The target is the acyl-coenzyme A thioesterase PaaI from Gammaproteobacteria.

Target sequence: MSTNAWDNARLMYARDNCAKQMGIEVIEMGDGFAMLTMTITDAMLNGHQTCHGGQLFTLADTAFAYACNSQGLAAVASGCSIEFLRPGKAGDRLKAVARVRQQGRQTGVYDIEIINQDEKTLALFRGRAHRIGTTLSGEKL

Starting minibinder: DVALEAARRAFRDFSAAAHDTRDELRRQGASEDELYEVNRMLAPTHFVLRVLVEELEEEDARRTGRAQ

Co-folded model of the target and the binder:
Amino acid sequence: MSTNAWDNARLMYARDNCAKQMGIEVIEMGDGFAMLTMTITDAMLNGHQTCHGGQLFTLADTAFAYACNSQGLAAVASGCSIEFLRPGKAGDRLKAVARVRQQGRQTGVYDIEIINQDEKTLALFRGRAHRIGTTLSGEKL
Amino acid sequence: DVALEAARRAFRDFSAAAHDTRDELRRQGASEDELYEVNRMLAPTHFVLRVLVEELEEEDARRTGRAQ
């Protein structure tokens, strides 16, 4: 099976309308690793003029998805948690860094950190992924 | 630590320049596929700078007794 993580990310990004709409971009890929970026826009702000927590969640969840699918084995989220540590502001240039912590045959645990342009952490996310028994292209394993 | 701060600055500056370049290309009408390929071409440099920062951070932690 091809394990070029960029090839796998390309397959996912081609159909990832949510990431495209939010301006999320993939800037680094590796086995069990992904780094994505997003700039906070005015449309993402809540009534307190800070980035809506759901937008940060979606960024982290997207980075999680690219990391856990990076080796070409299709995986879905089975559980996650997020801690919001610092508000995001319009114009902030965010990086989401996703790293595998443990990968079994079917279940993996990944940590995702969202940091801004000043290297301050906005959120910490932990996700559990379940491999569903196919490749990203849908071939049965 | 002078080396660590220089590496962090280099990583931040590269990331910011890459972001600005993508924004300019988008304003000029670049497709999402073209922007993706730019990111793929820049990824080795992101990787090298990130690893350098991480290695210097680990070395700094050893020198200060704050190893993780």
């Amino acid at each position: 099976m091809s394990t070029n993580a960029w090839d796998n990310a390309r397959l996912m990004y081609a159909r990832d309308n949510c990431a495209k709409q939010m301006g999320i971009e993939v800037i680094e890929m590796g086995d069990g690793f992904a780094m994505l970026t997003m700039t906070i826009t005015d449309a993402m702000l809540n009534g307190h003029q800070t980035c809506h927590g759901g937008q940060l969640f979606t960024l982290a969840d997207t980075a999680f998805a690219y990391a856990c699918n990076s080796q070409g084995l299709a995986a879905v989220a089975s559980g996650c948690s997020i801690e919001f540590l610092r508000p995001g502001k319009a114009g902030d240039r965010l990086k989401a860094v996703a790293r595998v912590r443990q990968q079994g045959r079917q279940t993996g645990v990944y940590d995702i950190e969202i940091i801004n342009q000043d290297e301050k952490t906005l959120a910490l996310f932990r996700g559990r992924a379940h491999r569903i028994g196919t490749t990203l292209s849908g071939e049965k394993l | 630590d002078v080396a660590l701060e220089a590496a962090r600055r280099a990583f931040r500056d590269f990331s910011a320049a890459a972001h600005d370049t993508r924004d300019e290309l988008r304003r000029q009408g670049a497709s999402e596929d073209e922007l993706y390929e730019v990111n793929r071409m820049l990824a080795p440099t992101h990787f090298v700078l990130r690893v350098l920062v991480e290695e210097l951070e680990e070395e700094d932690a050893r020198r200060t007794g704050r190893a993780q």

Every structure and binding outcome here is a computed prediction, not a measurement.

What happens when the binder takes Ala16→Gly, Arg22→Lys and Ala43→Leu? On the target, Ala16 grazes Arg93, Arg22 forms a salt bridge with Glu25, and Ala43 rests against Trp6. The candidate is predicted to destabilize the complex severely, and no reliable binding pose emerges. Leucine may be too bulky beside Trp6, though the three mutations cannot be separated.

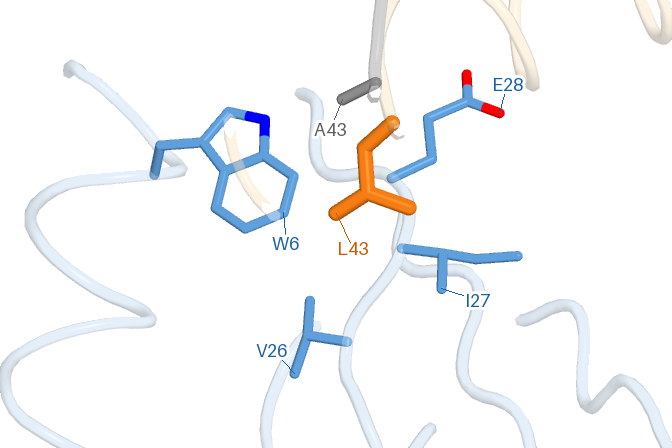
Ala43→Leu overlaid on the earlier pose near target Trp6 and Ile27, with the old side chain gray, the new one orange and target residues blue. Only one of the repeated predictions is pictured each time, with dashes for its possible hydrogen bonds; the text counts only contacts that most of the models share.

What about Glu32→Ser, in the binder's second helix, where the glutamate only brushes target Tyr13? This mutation is predicted to stabilize the complex greatly, and it is carried forward. Ser32 sits against the target's Tyr13 and Lys20. Binder Asp33 gains a salt bridge to Lys20, Tyr36 reaches target Val26, and Arg40 pairs with target Asp7, while Phe11 and Arg12 in the first helix lose packing. The shorter side chain probably lets the second helix settle closer.

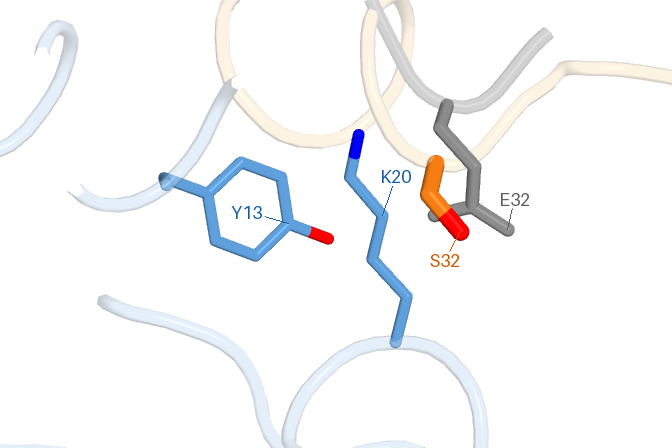
Glu32→Ser beside target Tyr13 and Lys20.

How do Asp33→Ile, Tyr36→Ile and Arg40→Glu fare? Asp33 pairs with target Lys20. Tyr36 lies among the target's Trp6, Ala9, Arg10, Tyr13 and Val26, hydrogen-bonding to the backbone of Trp6 and Arg10. Arg40 packs against Trp6, pairs with Asp7 and hydrogen-bonds to the target backbone at Thr3. Together the mutations are predicted to destabilize the complex. Ile33 makes no lasting contact, Ile36 misses Ala9 and Val26, and Glu40 pairs with target Arg10 as binder Glu37 loses that partner. Thinner packing and lost charge pairs may both contribute.

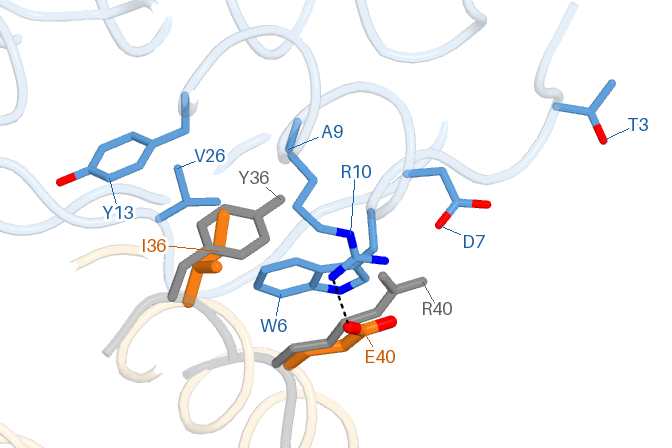
Tyr36→Ile and Arg40→Glu near target Trp6, Asp7, Arg10, Tyr13 and Val26.

What follows from Phe11→Val, Glu37→Asp and Arg40→Phe? Phe11 now just skims target Lys95, Glu37 pairs with target Arg10, and Arg40 lies along target Trp6. The prediction is a badly destabilized complex with no dependable pose. Aspartate may be too short to reach Arg10, or a rigid ring may fit poorly at position 40.

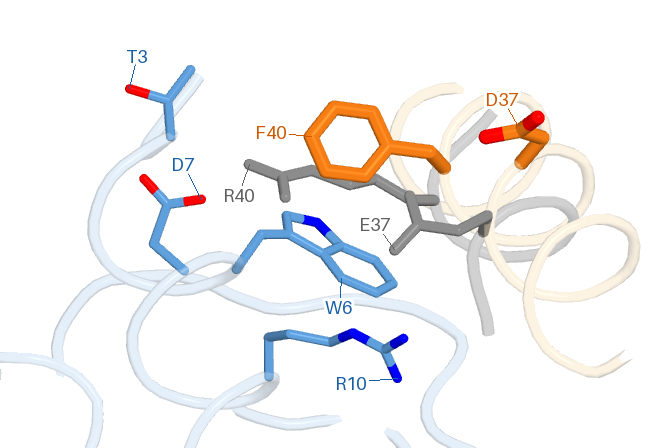
Arg40→Phe and Glu37→Asp overlaid on the earlier pose near target Trp6, Asp7 and Arg10.

And Arg40→Ile alone, replacing the side chain that touches the target's Thr3, Trp6 and Asp7? It is predicted to destabilize the complex sharply, leaving the binder's placement uncertain. Isoleucine lacks the polar tip and branches next to the backbone, so it may be unable to lie along Trp6 as a long, flexible chain can.

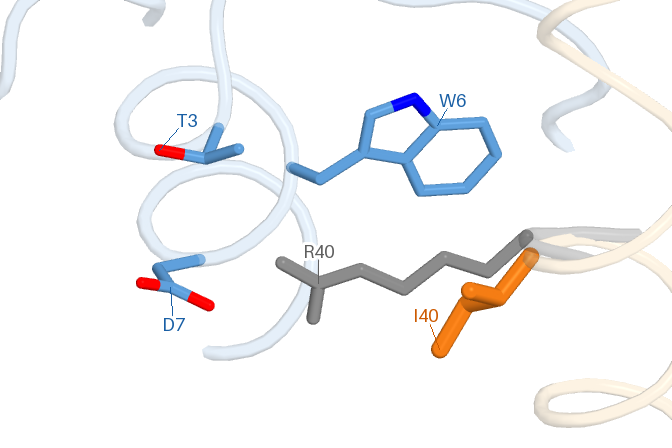
Arg40→Ile overlaid on the earlier pose near target Thr3, Trp6 and Asp7.

What do Glu37→Tyr and Asn39→Ile do? Glu37 pairs with target Arg10, while Asn39 hydrogen-bonds to the backbone of target Val26 and leans on neighboring Ile27. Strong destabilization is predicted, without a credible pose. Tyrosine cannot form the salt bridge and isoleucine's side chain cannot form the hydrogen bond, and either loss could be responsible.

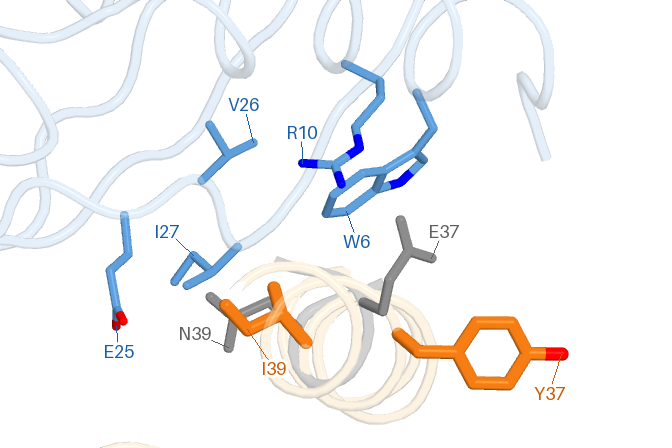
Asn39→Ile and Glu37→Tyr overlaid on the earlier pose near target Arg10, Val26 and Ile27.

How does the complex respond to Arg40→Gln with Glu54→Leu? Arg40 contacts the target's Thr3, Trp6 and Asp7, and Glu54 forms a salt bridge with target Arg99. The pair is predicted to destabilize it greatly. Gln40 still meets Trp6 and hydrogen-bonds to target Arg10, but Leu54 finds no stable partner. Losing the Arg99 bridge is a plausible cause, although the glutamine may share the blame.

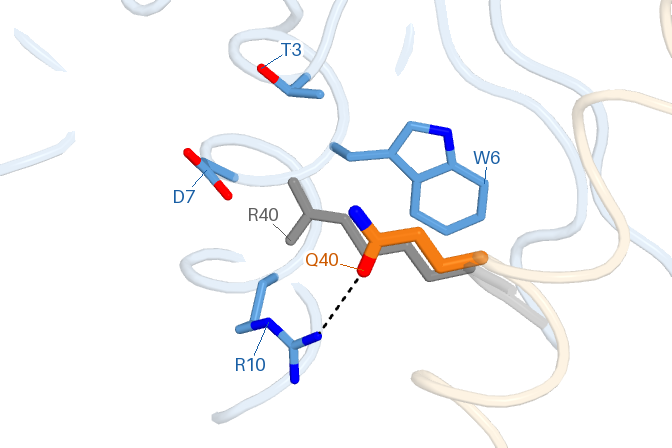
Arg40→Gln near target Thr3, Trp6, Asp7 and Arg10.

What of Arg22→Lys, Leu35→Phe and Glu54→Tyr? Arg22 pairs with target Glu25, which Leu35 scarcely reaches, and Glu54 pairs with target Arg99. This candidate is predicted to be heavily destabilizing and cannot be placed with confidence. Position 54 again loses its acid, which fits a role for the Arg99 bridge without isolating it.

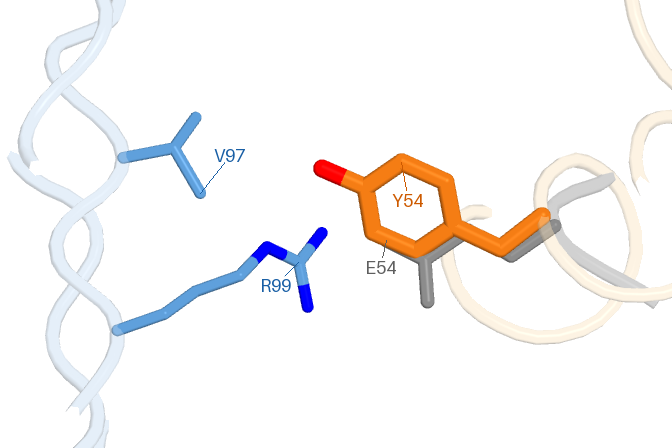
Glu54→Tyr overlaid on the earlier pose near target Val97 and Arg99.

What results from Ser15→Gln, Ala43→Ile and Arg50→Lys? Ser15 hydrogen-bonds to target Lys95 and Ala43 touches target Trp6. Arg50 pairs with target Glu28 and packs on target Phe33, despite the like charge of Arg99 nearby. The complex is predicted to lose much of its stability, and no trustworthy pose remains. Isoleucine may crowd Trp6, and lysine keeps the charge but lacks arginine's flat end for packing.

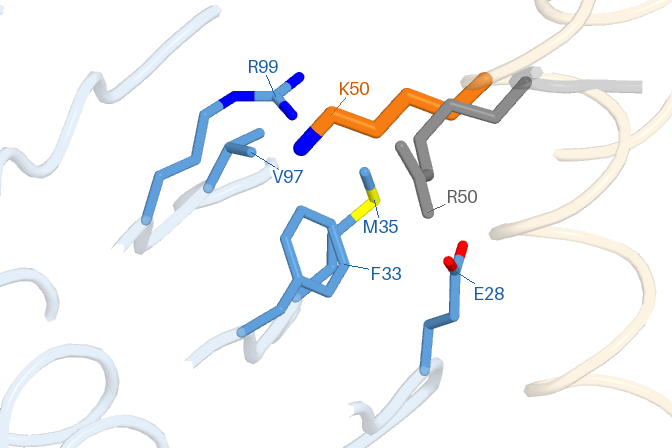
Arg50→Lys overlaid on the earlier pose near target Glu28, Phe33 and Arg99.

What does Asn39→His do by itself, at the residue that hydrogen-bonds to the backbone of target Val26? It is predicted to destabilize the complex severely, with no clear binding mode. Histidine can also form hydrogen bonds, so the likely difficulty is that its larger ring cannot match the amide's geometry against this target strand.

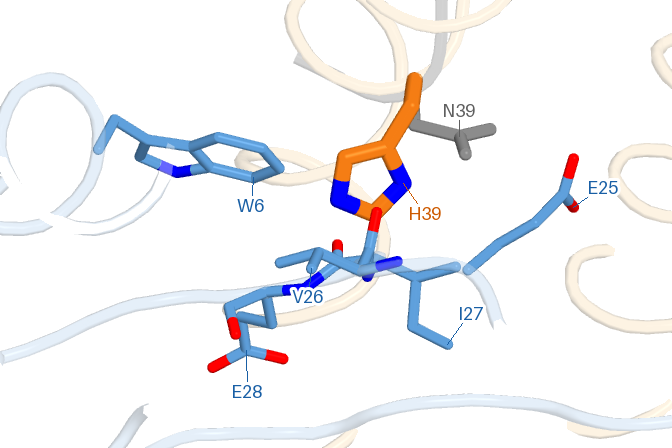
Asn39→His overlaid on the earlier pose near target Glu25, Val26 and Ile27.

And Ala43→Val, where the alanine's methyl group meets target Trp6? The prediction is a large loss of stability and no convincing pose. Here the position is tested alone, and the result suggests that even valine is too big, as leucine and isoleucine may have been.

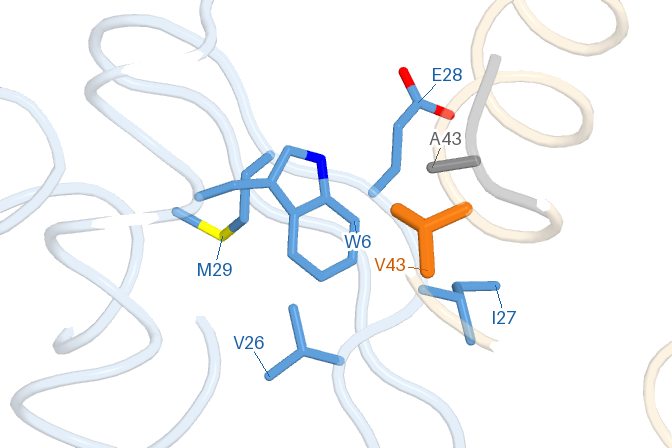
Ala43→Val overlaid on the earlier pose near target Trp6, Ile27 and Glu28.

How do Ala16→Ser and Tyr36→Leu compare with the best design so far? Ala16 grazes target Arg93, and Tyr36 packs between the target's helix and Val26 while hydrogen-bonding to the helix backbone. Predicted stability is about unchanged, and the mutations are not kept. Ser16 remains marginal. Leu36 gives up Ala9 and the hydrogen bonds but retains the target's Trp6, Arg10, Tyr13 and Val26, suggesting that packing matters more than the hydroxyl.

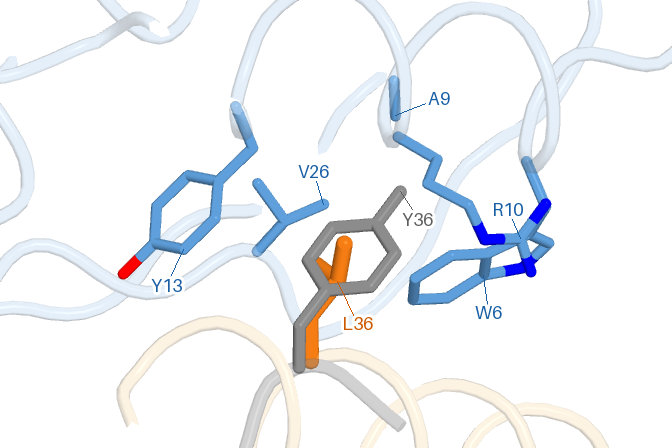
Tyr36→Leu among target Trp6, Ala9, Arg10, Tyr13 and Val26.

What comes of Asn39→Asp with Phe47→Val? Asn39 bonds to the backbone of target Val26, and Phe47 lies against the target's Met1 and Glu28. They are predicted to destabilize the complex greatly, and the pose becomes unreliable. Aspartate has asparagine's shape, but it cannot donate a hydrogen bond and brings negative charge near target Glu25. The lost ring at position 47 could also matter.

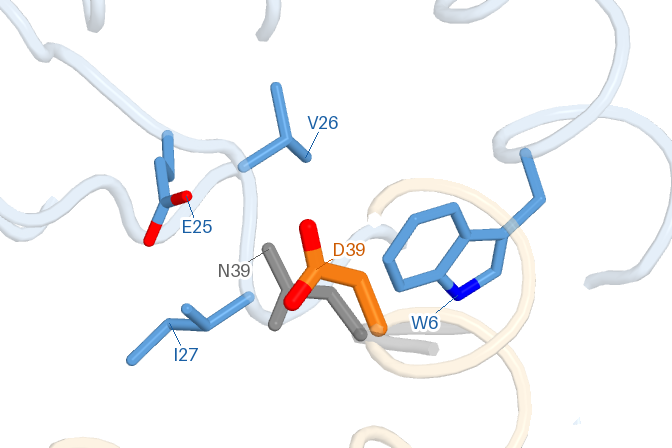
Asn39→Asp overlaid on the earlier pose near target Glu25, Val26 and Ile27.

What about Ser15→Asp and Arg40→Met? Ser15 hydrogen-bonds to target Lys95, and Arg40 touches the target's Thr3, Trp6 and Asp7. The complex is predicted to be about as stable as before, so the best design so far stands. Asp15 forms a salt bridge with Lys95, and Met40 keeps only the Trp6 packing. A long, flexible chain may supply much of what position 40 needs, unless the new bridge is masking a loss.

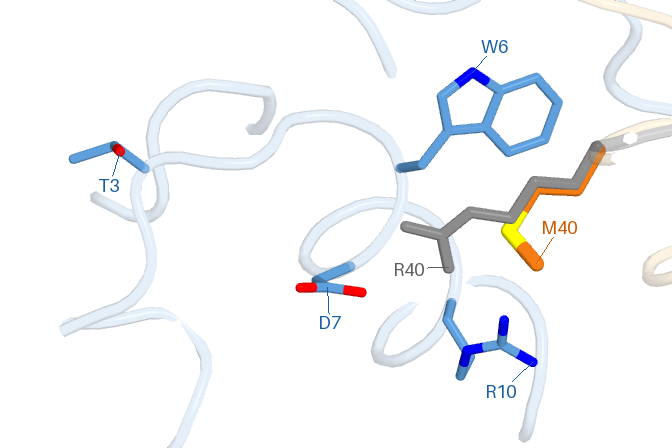
Arg40→Met near target Thr3, Trp6, Asp7 and Arg10.

Where do Phe11→His, Arg22→His and Phe47→Trp lead? On the target, Phe11 skims Lys95, Arg22 pairs with Glu25, and Phe47 contacts Met1 and Glu28. The candidate is predicted to destabilize the complex substantially. His11 hydrogen-bonds to Glu28, His22 trades the Glu25 salt bridge for a hydrogen bond, and Trp47 lies on the target's Gly30 and Phe33. Binder His46 loses contacts with the target's Met35 and Lys95, but these shifts do not clearly explain so large a drop.

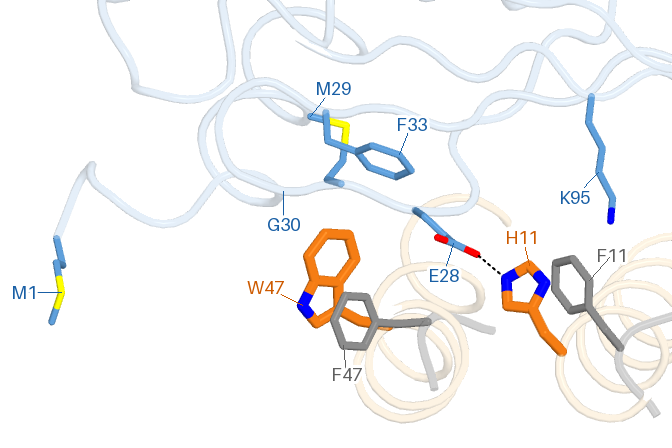
Phe47→Trp and Phe11→His near target Glu28, Gly30, Phe33 and Lys95.

What is the effect of Ala16→Asp, Tyr36→Phe and Phe47→Tyr? Ala16 brushes target Arg93, Tyr36 packs and hydrogen-bonds around the target's Trp6 and Arg10, and Phe47 touches the target's Met1 and Glu28. The combination is predicted to stabilize the complex and becomes the best design so far. Asp16 forms a salt bridge with Arg93, Phe36 preserves the tyrosine's packing, and Tyr47 stays against Glu28. The hydroxyl at position 36 appears dispensable, but no single mutation can claim the gain.

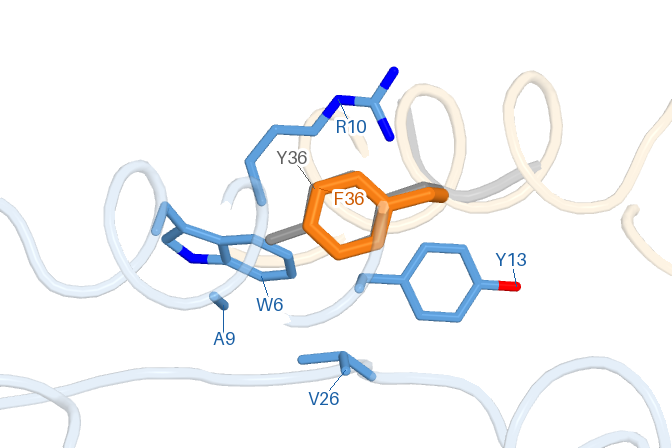
Tyr36→Phe among target Trp6, Ala9, Arg10, Tyr13 and Val26.

How do Ala43→Gly and Glu58→Ala perform? Ala43 rests on target Trp6, while Glu58 has no consistent target contact. A more stable complex is predicted, and both mutations are carried forward. Gly43 only grazes the target's Trp6 and Ile27, and Ala58 makes no lasting contact. Binder Pro44 now reaches Trp6, Arg40 packs on target Arg10, and Arg22 meets Ile27, although Ser15, Asp16 and His19 lose their hold on the target's Lys95 and Arg93. Removing the methyl group may let the helix approach more closely, but a contribution from Ala58 cannot be excluded.

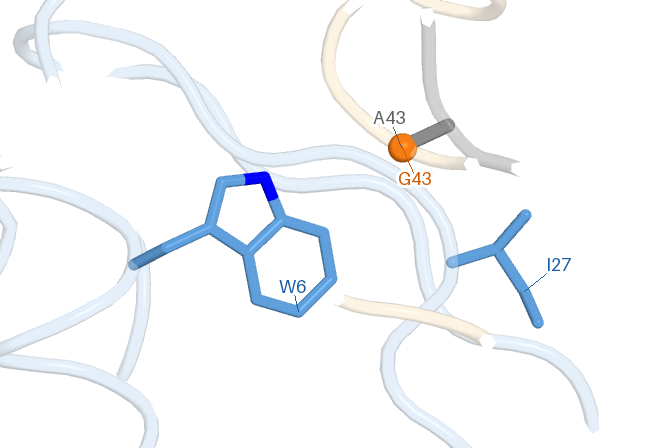
Ala43→Gly beside target Trp6 and Ile27.

What happens with Phe36→Val, where the ring touches the target's Trp6, Ala9, Arg10, Tyr13 and Val26? This mutation is predicted to destabilize the complex greatly. Val36 reaches only Tyr13, and binder Asn39 loses its bond to the Val26 backbone. Valine is probably too short to fill a hollow that leucine and the aromatic rings can span.

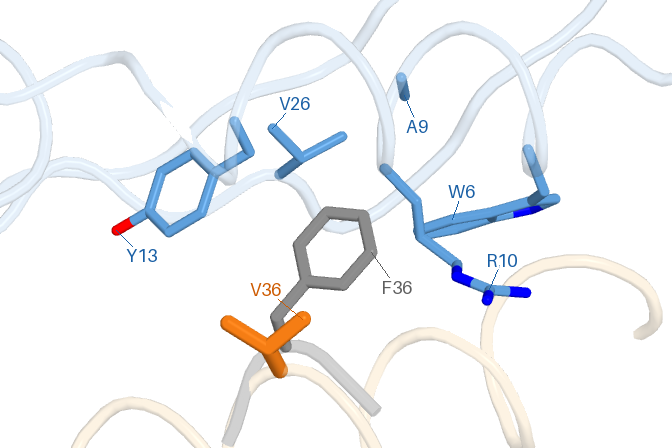
Phe36→Val among target Trp6, Ala9, Arg10, Tyr13 and Val26.

The best design overall carries Ala16→Asp, Glu32→Ser, Tyr36→Phe, Ala43→Gly, Phe47→Tyr and Glu58→Ala. It has a confidently modelled interface and is predicted to form a far more stable complex than the starting binder.

Final sequence: DVALEAARRAFRDFSDAAHDTRDELRRQGASSDELFEVNRMLGPTHYVLRVLVEELEAEDARRTGRAQ

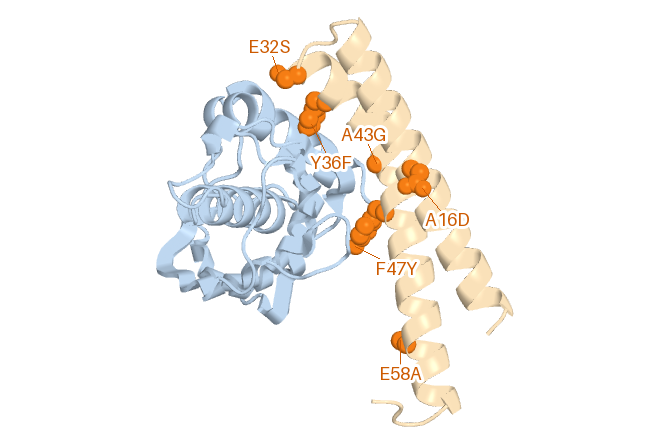
The final complex, with the target pale blue, the binder pale orange and the side chains that differ from the start as orange spheres.

Against this target, the predictions favor an interface carried mainly by the binder's second helix. Position 36 needs a large hydrophobic side chain, with phenylalanine in the best design, between the target's Trp6, Arg10, Tyr13 and Val26. Position 39 favors asparagine for the Val26 backbone, and position 40 a long, flexible arginine or perhaps methionine along Trp6. Small residues suit the close approaches, serine at 32 and glycine or alanine at 43, while Tyr47 covers the target's Gly30 and Phe33.

Around this core, the favored design pairs binder Arg26 with target Glu25, Asp33 with Lys20, Glu37 with Arg10, Arg50 with Glu28 and Glu54 with Arg99, though none of these bridges is tested alone. The predictions argue against valine at 36, replacing Asn39, isoleucine at 40 and anything larger than alanine at 43, and less conclusively against removing the acids at 37 and 54.